Q: The target is a HEAT repeat domain-containing protein from Planctomycetota.

Target sequence: MESERRILSGREKDEAAIRLLEKLQEQLRSSDASNRRRAAFNLSWMQEDGLEILKSALFGNDHITTKNAAAYGLRKMGGRMKKMALEVLKEGLKHRDSSTKQVSRNALQLLGQKVPAGSAPQKQAAKKPRIREISHERRPRVRMDTRRGIGTRRMR

Starting minibinder: SRRARRRFLRFIRRFVRRVIRAGGDVSEDAMEDFADAAINFYKKYGDEEIFEKAMAVLYRIKRYRRRR

Co-folded model of the target and the binder:
């Protein structure tokens, strides 16, 4: 009736594992970047089950922040999962969604993988030339928020 | 089971102390073994709080070793 925290039966173990994976999948959609990265990180230790969730988040209709976290988790997979995670990221380069392509490319570059020329960030960004003026012109998306002048937030 | 929970918490603390004494320089295999232990504990007991504590340890180790 109330055997809390007892050793779970086979069916109960399956349910607990499913709930964990579902919670982590939901955390990938958190508005808090730290929570998204932590969830992706946890999934990176969960073998095929973790890979499947990270892949689904990368290829699905999720926001780019969730896709970035998924790609981060795939980057962190090691051991036997490393090759499969790389294959998922390479498949992401061919995905129809541009956000998926972008985050997959960035993840592969961070892993030191050779990325086809079509995914290079317009060739200029790859060299790190300190060309701030040009990068400035290429970033019109900075007008995301007009209330940026708050400065009341603690930075420590 | 409260007894199993306490034993695993001691296991976590022991791993943390070992990592600190090694300056964060633990092998990938050691981290994988620790992660597997945490996942297996969760599969046996369903203790989410213990799982999150264990994963937070791994997260801190990897943060110190990611490119800075």
């Amino acid at each position: 009736m109330e055997s809390e925290r007892r050793i779970l039966s086979g069916r109960e173990k399956d349910e607990a594992a499913i709930r964990l994976l579902e919670k982590l999948q939901e955390q990938l959609r958190s508005s808090d970047a730290s929570n998204r990265r932590r969830a992706a990180f946890n999934l990176s230790w969960m073998q095929e089950d973790g890979l499947e969730i990270l892949k689904s988040a990368l290829f699905g209709n999720d926001h780019i922040t969730t896709k970035n976290a998924a790609a981060y988790g795939l980057r962190k997979m090691g051991g036997r999962m490393k090759k499969m995670a790389l294959e998922v990221l390479k498949e992401g380069l061919k995905h129809r969604d541009s956000s998926t392509k972008q985050v997959s490319r960035n993840a592969l570059q961070l892993l030191g993988q050779k990325v086809p020329a079509g995914s290079a960030p317009q060739k200029q960004a790859a060299k790190k030339p300190r060309i701030r003026e040009i990068s400035h012109e290429r970033r019109p998306r900075v007008r995301m928020d007009t209330r940026r002048g708050i400065g009341t937030r603690r930075m420590r | 089971s409260r007894r199993a929970r306490r034993r695993f918490l001691r296991f976590i603390r022991r791993f943390v102390r070992r990592v600190i004494r090694a300056g964060g320089d633990v092998s990938e295999d050691a981290m994988e073994d620790f992660a597997d232990a945490a996942i297996n504990f969760y599969k046996k007991y369903g203790d989410e709080e213990i799982f999150e504590k264990a994963m937070a340890v791994l997260y801190r180790i990897k943060r110190y070793r990611r490119r800075r």

A: All structures and outcomes here are computed predictions, untested by experiment.

Q: What would you expect the binder replacements p.Tyr45Thr and p.Leu58Phe to do to binding strength?

A: Probably weaken it greatly, according to the prediction. In the parent, Tyr45 on helix 2 touches target Arg6 and Ile7, and Leu58 on helix 3 rests against target Phe41 and Trp45. The mutant cannot be placed reliably. Threonine may be too short or phenylalanine too bulky, but their effects are inseparable here.

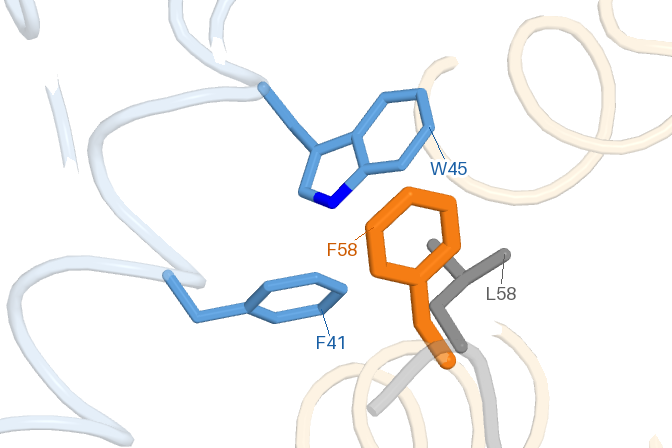
Binder p.Leu58Phe is overlaid on the parent's pose, with the old side chain gray, the new one orange, and target Phe41 and Trp45 blue. Dashes in these pictures mark polar contacts in a single prediction; the discussion ignores those that don't recur across predictions.

Q: After p.Ile39His, does the binder hold the target more or less avidly?

A: Less avidly, the prediction suggests. Binder Ile39, on helix 2, lies against target Trp45 and Met46, whereas histidine keeps only Met46. Binder Phe51 now reaches target Met46, and binder Met55 target Trp45, without making up the loss. A polar ring probably suits this greasy patch less well.

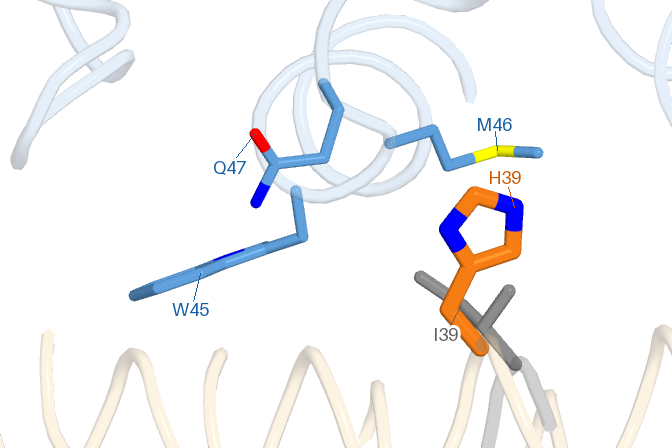
Binder p.Ile39His appears with target Trp45, Met46 and Gln47.

Q: Is binding preserved, improved or reduced following p.Glu48Tyr and p.Phe51Pro?

A: Sharply reduced, as modelled, with no dependable bound arrangement. The parent's Glu48 forms a salt bridge with target Lys23, and its Phe51 meets target Leu20. Tyrosine removes the charge and proline may distort helix 3, so either could be responsible.

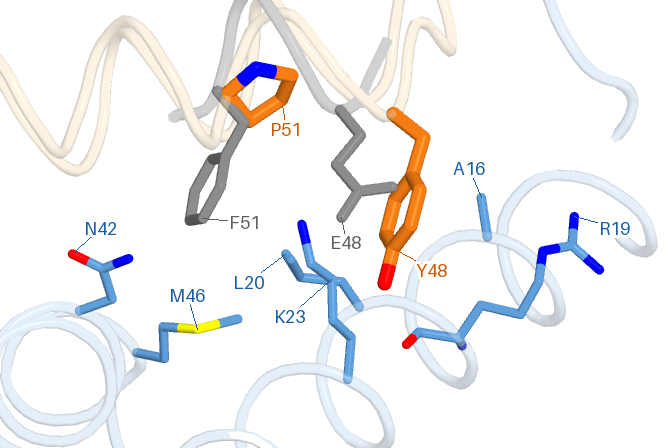
Binder p.Glu48Tyr and p.Phe51Pro are overlaid on the parent's pose beside target Ala16, Arg19, Leu20, Lys23, Asn42 and Met46.

Q: Which label fits p.Glu28Arg with p.Leu58Ala: beneficial, detrimental or neutral?

A: Detrimental, by prediction. On binder helix 2, Glu28 only grazes target Trp45, while arginine settles against Trp45 and Gly78. Binder Ala58, however, keeps target Phe41 and loses Trp45. Binder Tyr45 also leaves target Ile7, and binder Lys62 leaves target Trp45. The lost packing may outweigh both the new contacts and the separation of binder Arg66 from like-charged target Arg37.

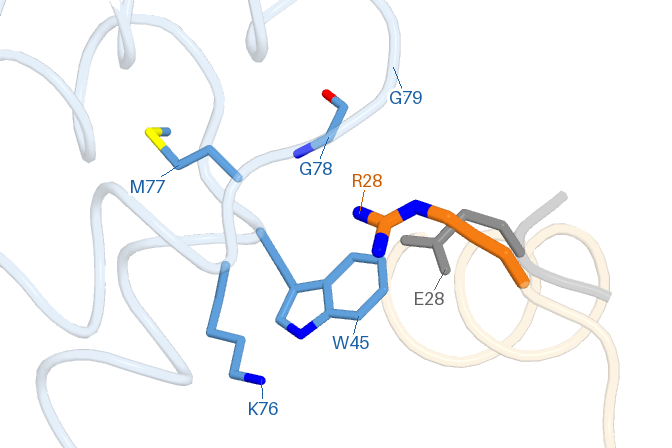
Binder p.Glu28Arg appears with target Trp45, Lys76, Met77, Gly78 and Gly79.

Q: Does p.Leu58Glu leave affinity intact?

A: No, predicted affinity drops steeply, and no convincing complex emerges. This mutant isolates binder position 58. Leucine offers a hydrophobic surface to the rings of target Phe41 and Trp45, and burying a carboxylate there is probably costly because it must shed water.

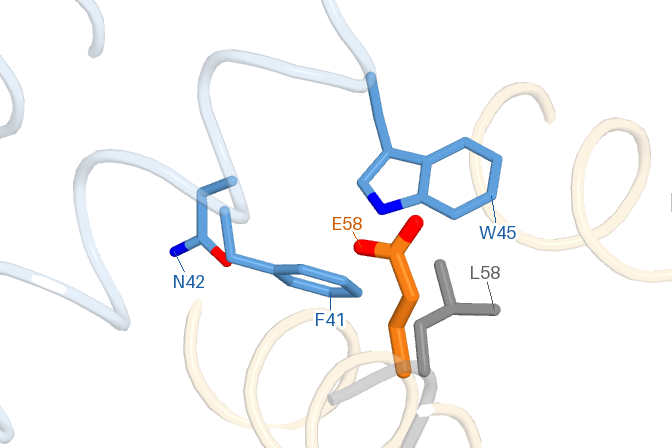
Binder p.Leu58Glu is overlaid on the parent's pose beside target Phe41, Asn42 and Trp45.

Q: What effect, if any, would you expect from p.Lys44Ala with p.Leu58Phe?

A: Much weaker binding is expected, and the mutant's placement is uncertain. The parent's Lys44, on helix 2, hydrogen-bonds to target Leu8 backbone to backbone, which alanine could also do in principle. Suspicion therefore falls on phenylalanine crowding target Phe41 and Trp45, though this pairing cannot prove it.

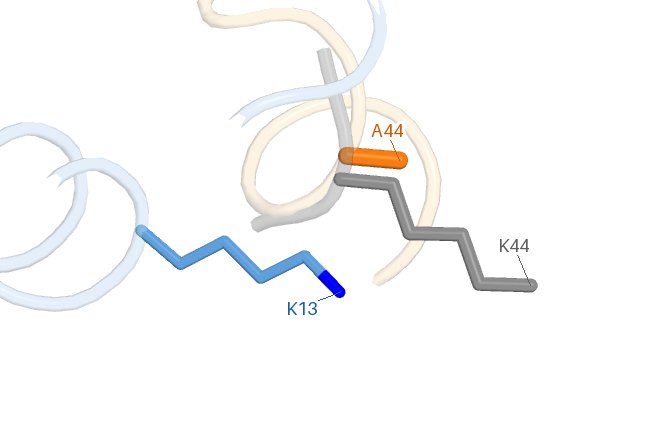
Binder p.Lys44Ala appears with target Lys13.

Q: With p.Lys43Asp and p.Lys44Met, is the target bound more or less avidly?

A: Far less avidly, the prediction indicates. In the parent, Lys43 skims target Leu8 and Lys13, beside the backbone bond made by binder Lys44. The replacements make this end of helix 2 more negative, and aspartate favors helices poorly, but without a trustworthy pose the contacts cannot explain the loss.

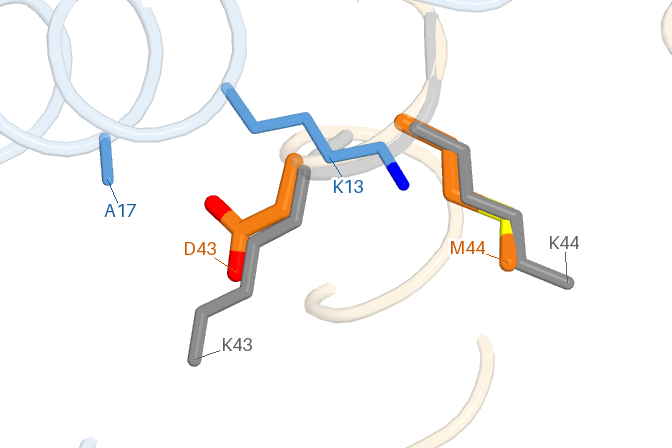
Binder p.Lys43Asp and p.Lys44Met are overlaid on the parent's pose beside target Lys13 and Ala17.

Q: Does p.Asp47Ile preserve, improve or reduce binding?

A: Predicted binding is roughly preserved. Neither side chain at this binder loop position engages the target consistently, which may explain the tolerance. Binder Phe51 picks up target Asn42 without evident benefit, and the starting design remains the parent.

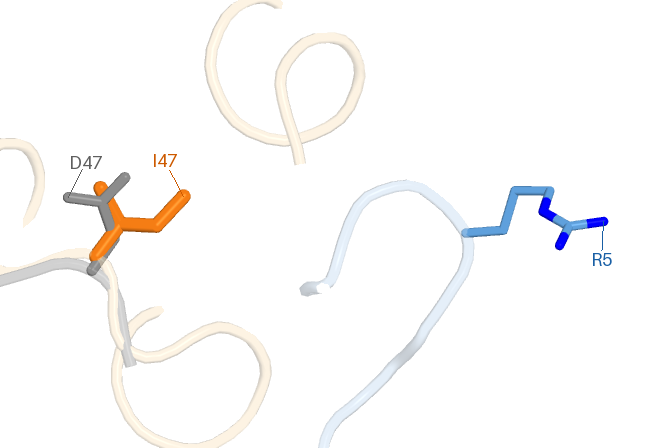
Binder p.Asp47Ile appears with target Arg5.

Q: Would you call p.Lys43Glu with p.Phe51Trp beneficial, detrimental or neutral?

A: Strongly detrimental, as computed. Binder position 43 trades faint contact with target Leu8 and Lys13 for faint contact with Ala16 and Ala17. The larger Trp51 keeps target Leu20 and adds Asn42 and Met46. Yet binder Glu32 loses target Trp45, binder Tyr45 loses target Ile7, and the backbone bond to target Leu8 disappears. Extra local packing may come at the expense of the wider fit.

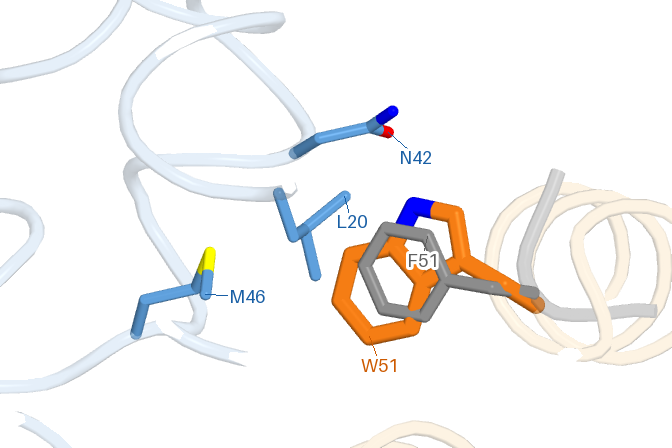
Binder p.Phe51Trp appears with target Leu20, Asn42 and Met46.

Q: Is affinity intact after p.Glu52Gln?

A: Yes, predicted affinity is about the same, so the parent stays. Binder Glu52, on helix 3, has a salt bridge to target Lys23 and a hydrogen bond to target Asn42, while glutamine merely brushes target Arg38 and Asn42. The binder also shifts, parting its Arg66 from target Arg37. That relief may compensate, or the lost bonds may contribute little.

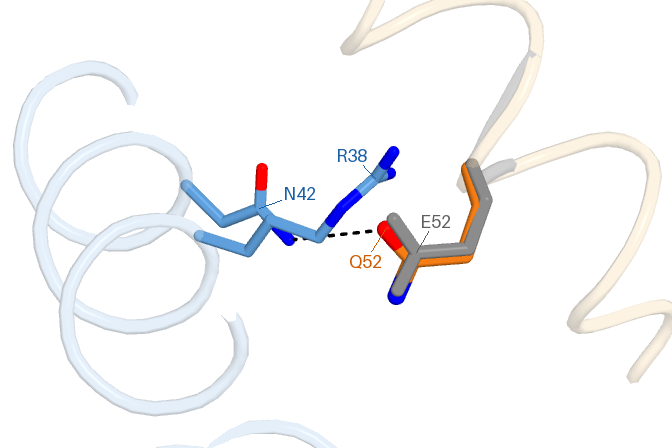
Binder p.Glu52Gln appears with target Arg38 and Asn42, with the parent overlaid on the new pose.

Q: What should p.Glu48Asn and p.Leu58Lys do to binding strength?

A: They are predicted to weaken it severely, leaving no reliable pose. Asparagine cannot keep the salt bridge to target Lys23, and lysine brings a charge to where leucine meets target Phe41 and Trp45. Both could contribute.

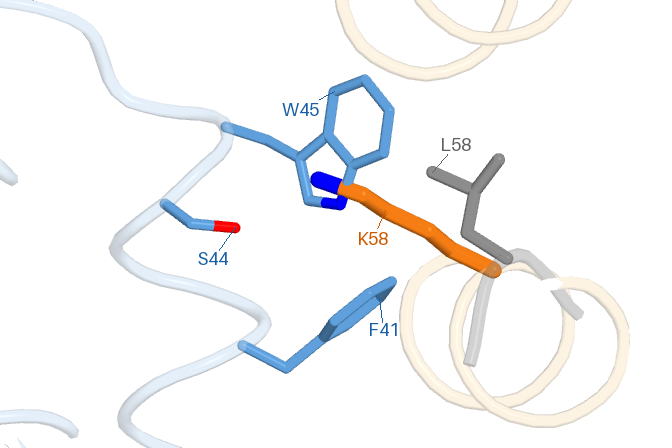
Binder p.Leu58Lys is overlaid on the parent's pose beside target Phe41, Ser44 and Trp45.

Q: After p.Glu32Arg, does the binder bind more or less avidly?

A: Much more avidly, by prediction, and this mutant becomes the parent. Both side chains lie against target Trp45 from helix 2, but the binder repositions. Arginine's positive, flat guanidinium group can interact favorably with a tryptophan ring in a way that glutamate cannot. That is a plausible reason, although the contacts alone do not explain the gain.

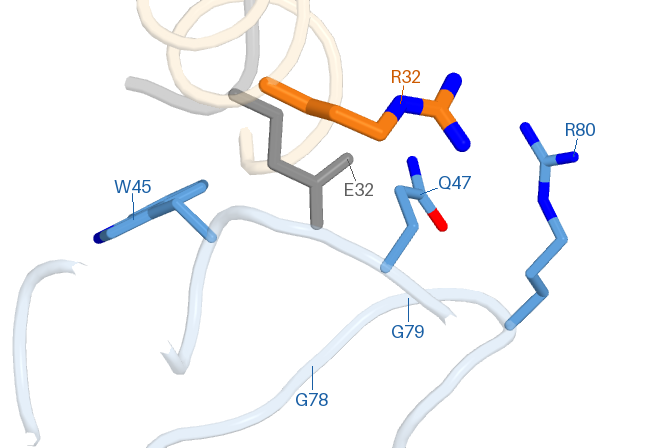
Binder p.Glu32Arg appears with target Trp45, Gln47, Gly78, Gly79 and Arg80.

Q: Is binding preserved, improved or reduced when this parent receives p.Lys43Leu and p.Tyr59Asn?

A: Improved, as modelled, and both carry forward. Binder Lys43 touches target Ala17, while leucine covers Ala16 too, plausibly a better match for these small nonpolar residues. On binder helix 3, Asn59 keeps target Phe41 but gives up tyrosine's hydrogen bond to target Arg37.

As the pose adjusts, binder Glu28 meets target Gly79 and hydrogen-bonds to its backbone, binder Glu52 bonds to target Asn42, and binder Lys62 leaves target Phe41. Neither replacement can be credited alone.

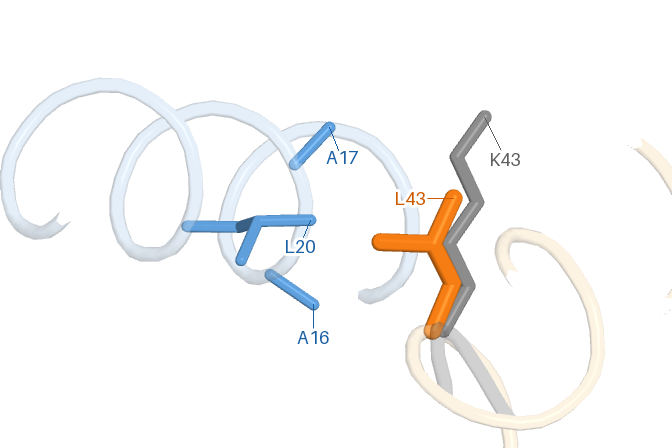
Binder p.Lys43Leu appears with target Ala16, Ala17 and Leu20, with the previous parent overlaid on the new pose.

Q: Choose a label for p.Gly46Glu with p.Arg66Glu: beneficial, detrimental or neutral.

A: Beneficial, in the prediction, making this the new parent. Previously, neither binder Gly46, in the loop, nor Arg66, on helix 3, has a lasting target contact. With the binder repositioned, Glu46 forms a salt bridge with target Arg19, and Glu66 with target Lys76. Complementing these positive charges probably helps, though each replacement's share is unknown.

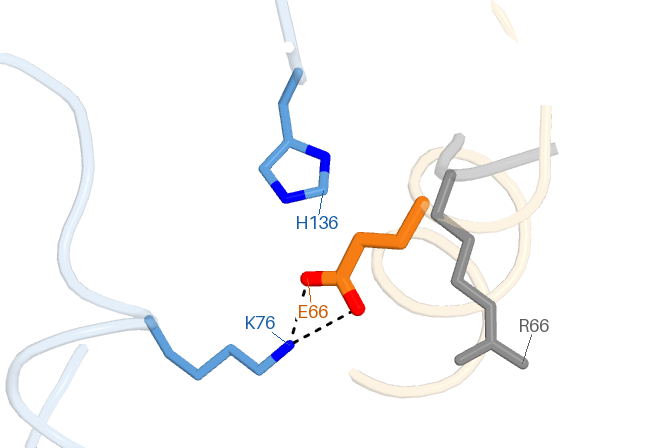
Binder p.Arg66Glu appears with target Lys76 and His136, with the previous parent overlaid on the new pose.

Q: Do p.Ile39Val and p.Arg68Gln leave affinity intact?

A: No, computed affinity falls sharply, so the parent stays. Binder Ile39 reaches target Met46, but the shorter valine finds no stable partner. The pose moves, and binder Phe51 gains target Leu20. The binder's terminal residue 68 makes no persistent contact either way, so lost reach at position 39 is the likelier cause, though unproven.

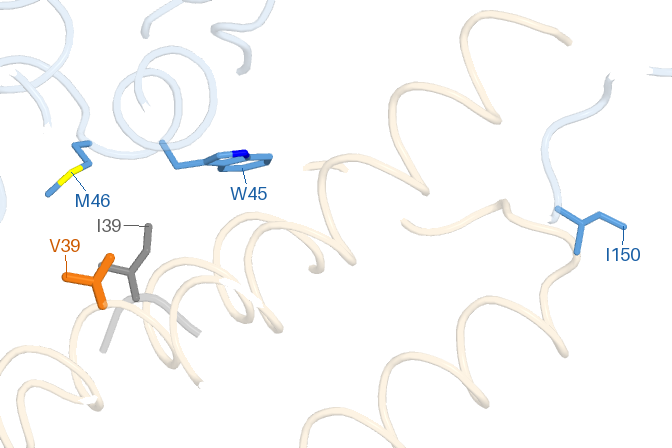
Binder p.Ile39Val appears with target Trp45, Met46 and Ile150.

Q: What would you expect p.Tyr45Phe to do to binding, if anything?

A: Probably nothing: predicted binding is about level, and the parent is kept. Binder Tyr45 now only grazes target Glu2, and phenylalanine makes no consistent contact, so the hydroxyl seems dispensable.

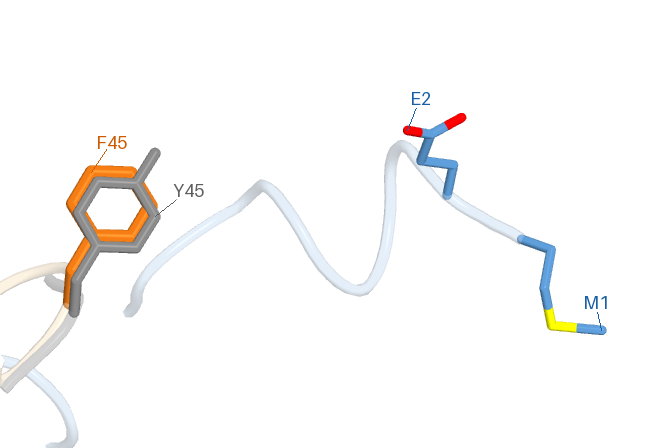
Binder p.Tyr45Phe appears with target Met1 and Glu2.

Q: Which design comes out best overall?

A: The one carrying p.Glu32Arg, p.Lys43Leu, p.Gly46Glu, p.Tyr59Asn and p.Arg66Glu. It is predicted to bind far better than the starting design, with a confidently modelled interface.

Its sequence: SRRARRRFLRFIRRFVRRVIRAGGDVSEDAMRDFADAAINFYLKYEDEEIFEKAMAVLNRIKRYRERR

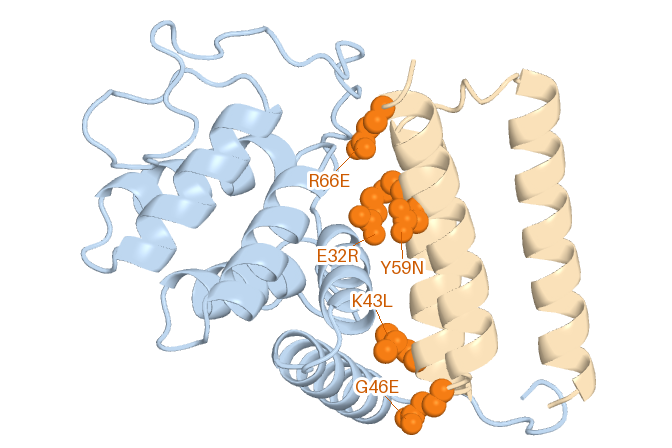
The final complex shows the target in pale blue and the binder in pale orange, with side chains that differ from the start as orange spheres.

Q: What does this target want from a binder?

A: The predictions favor a hydrophobic center over target Phe41, Trp45 and Met46, supplied by binder Met31, Ala35, Ile39, Phe51, Met55 and Leu58. The clearest single gain is arginine at binder position 32, which in the final design lies against target Trp45 and Gln47 and hydrogen-bonds to the Trp45 backbone.

Around that center, they favor binder Leu43 against target Ala16 and Ala17, and binder glutamates at 46, 48 and 66 facing target Arg19, Lys23 and Lys76 respectively, although this evidence comes from paired replacements. Binder positions 45, 47 and 52 tolerate phenylalanine, isoleucine and glutamine, in that order.

They argue against a charge at binder position 58 or histidine at 39. Every mutant that alters binder Ile39, Lys44, Glu48, Phe51 or Leu58 fares worse, often alongside another replacement, so the predictions favor keeping those side chains.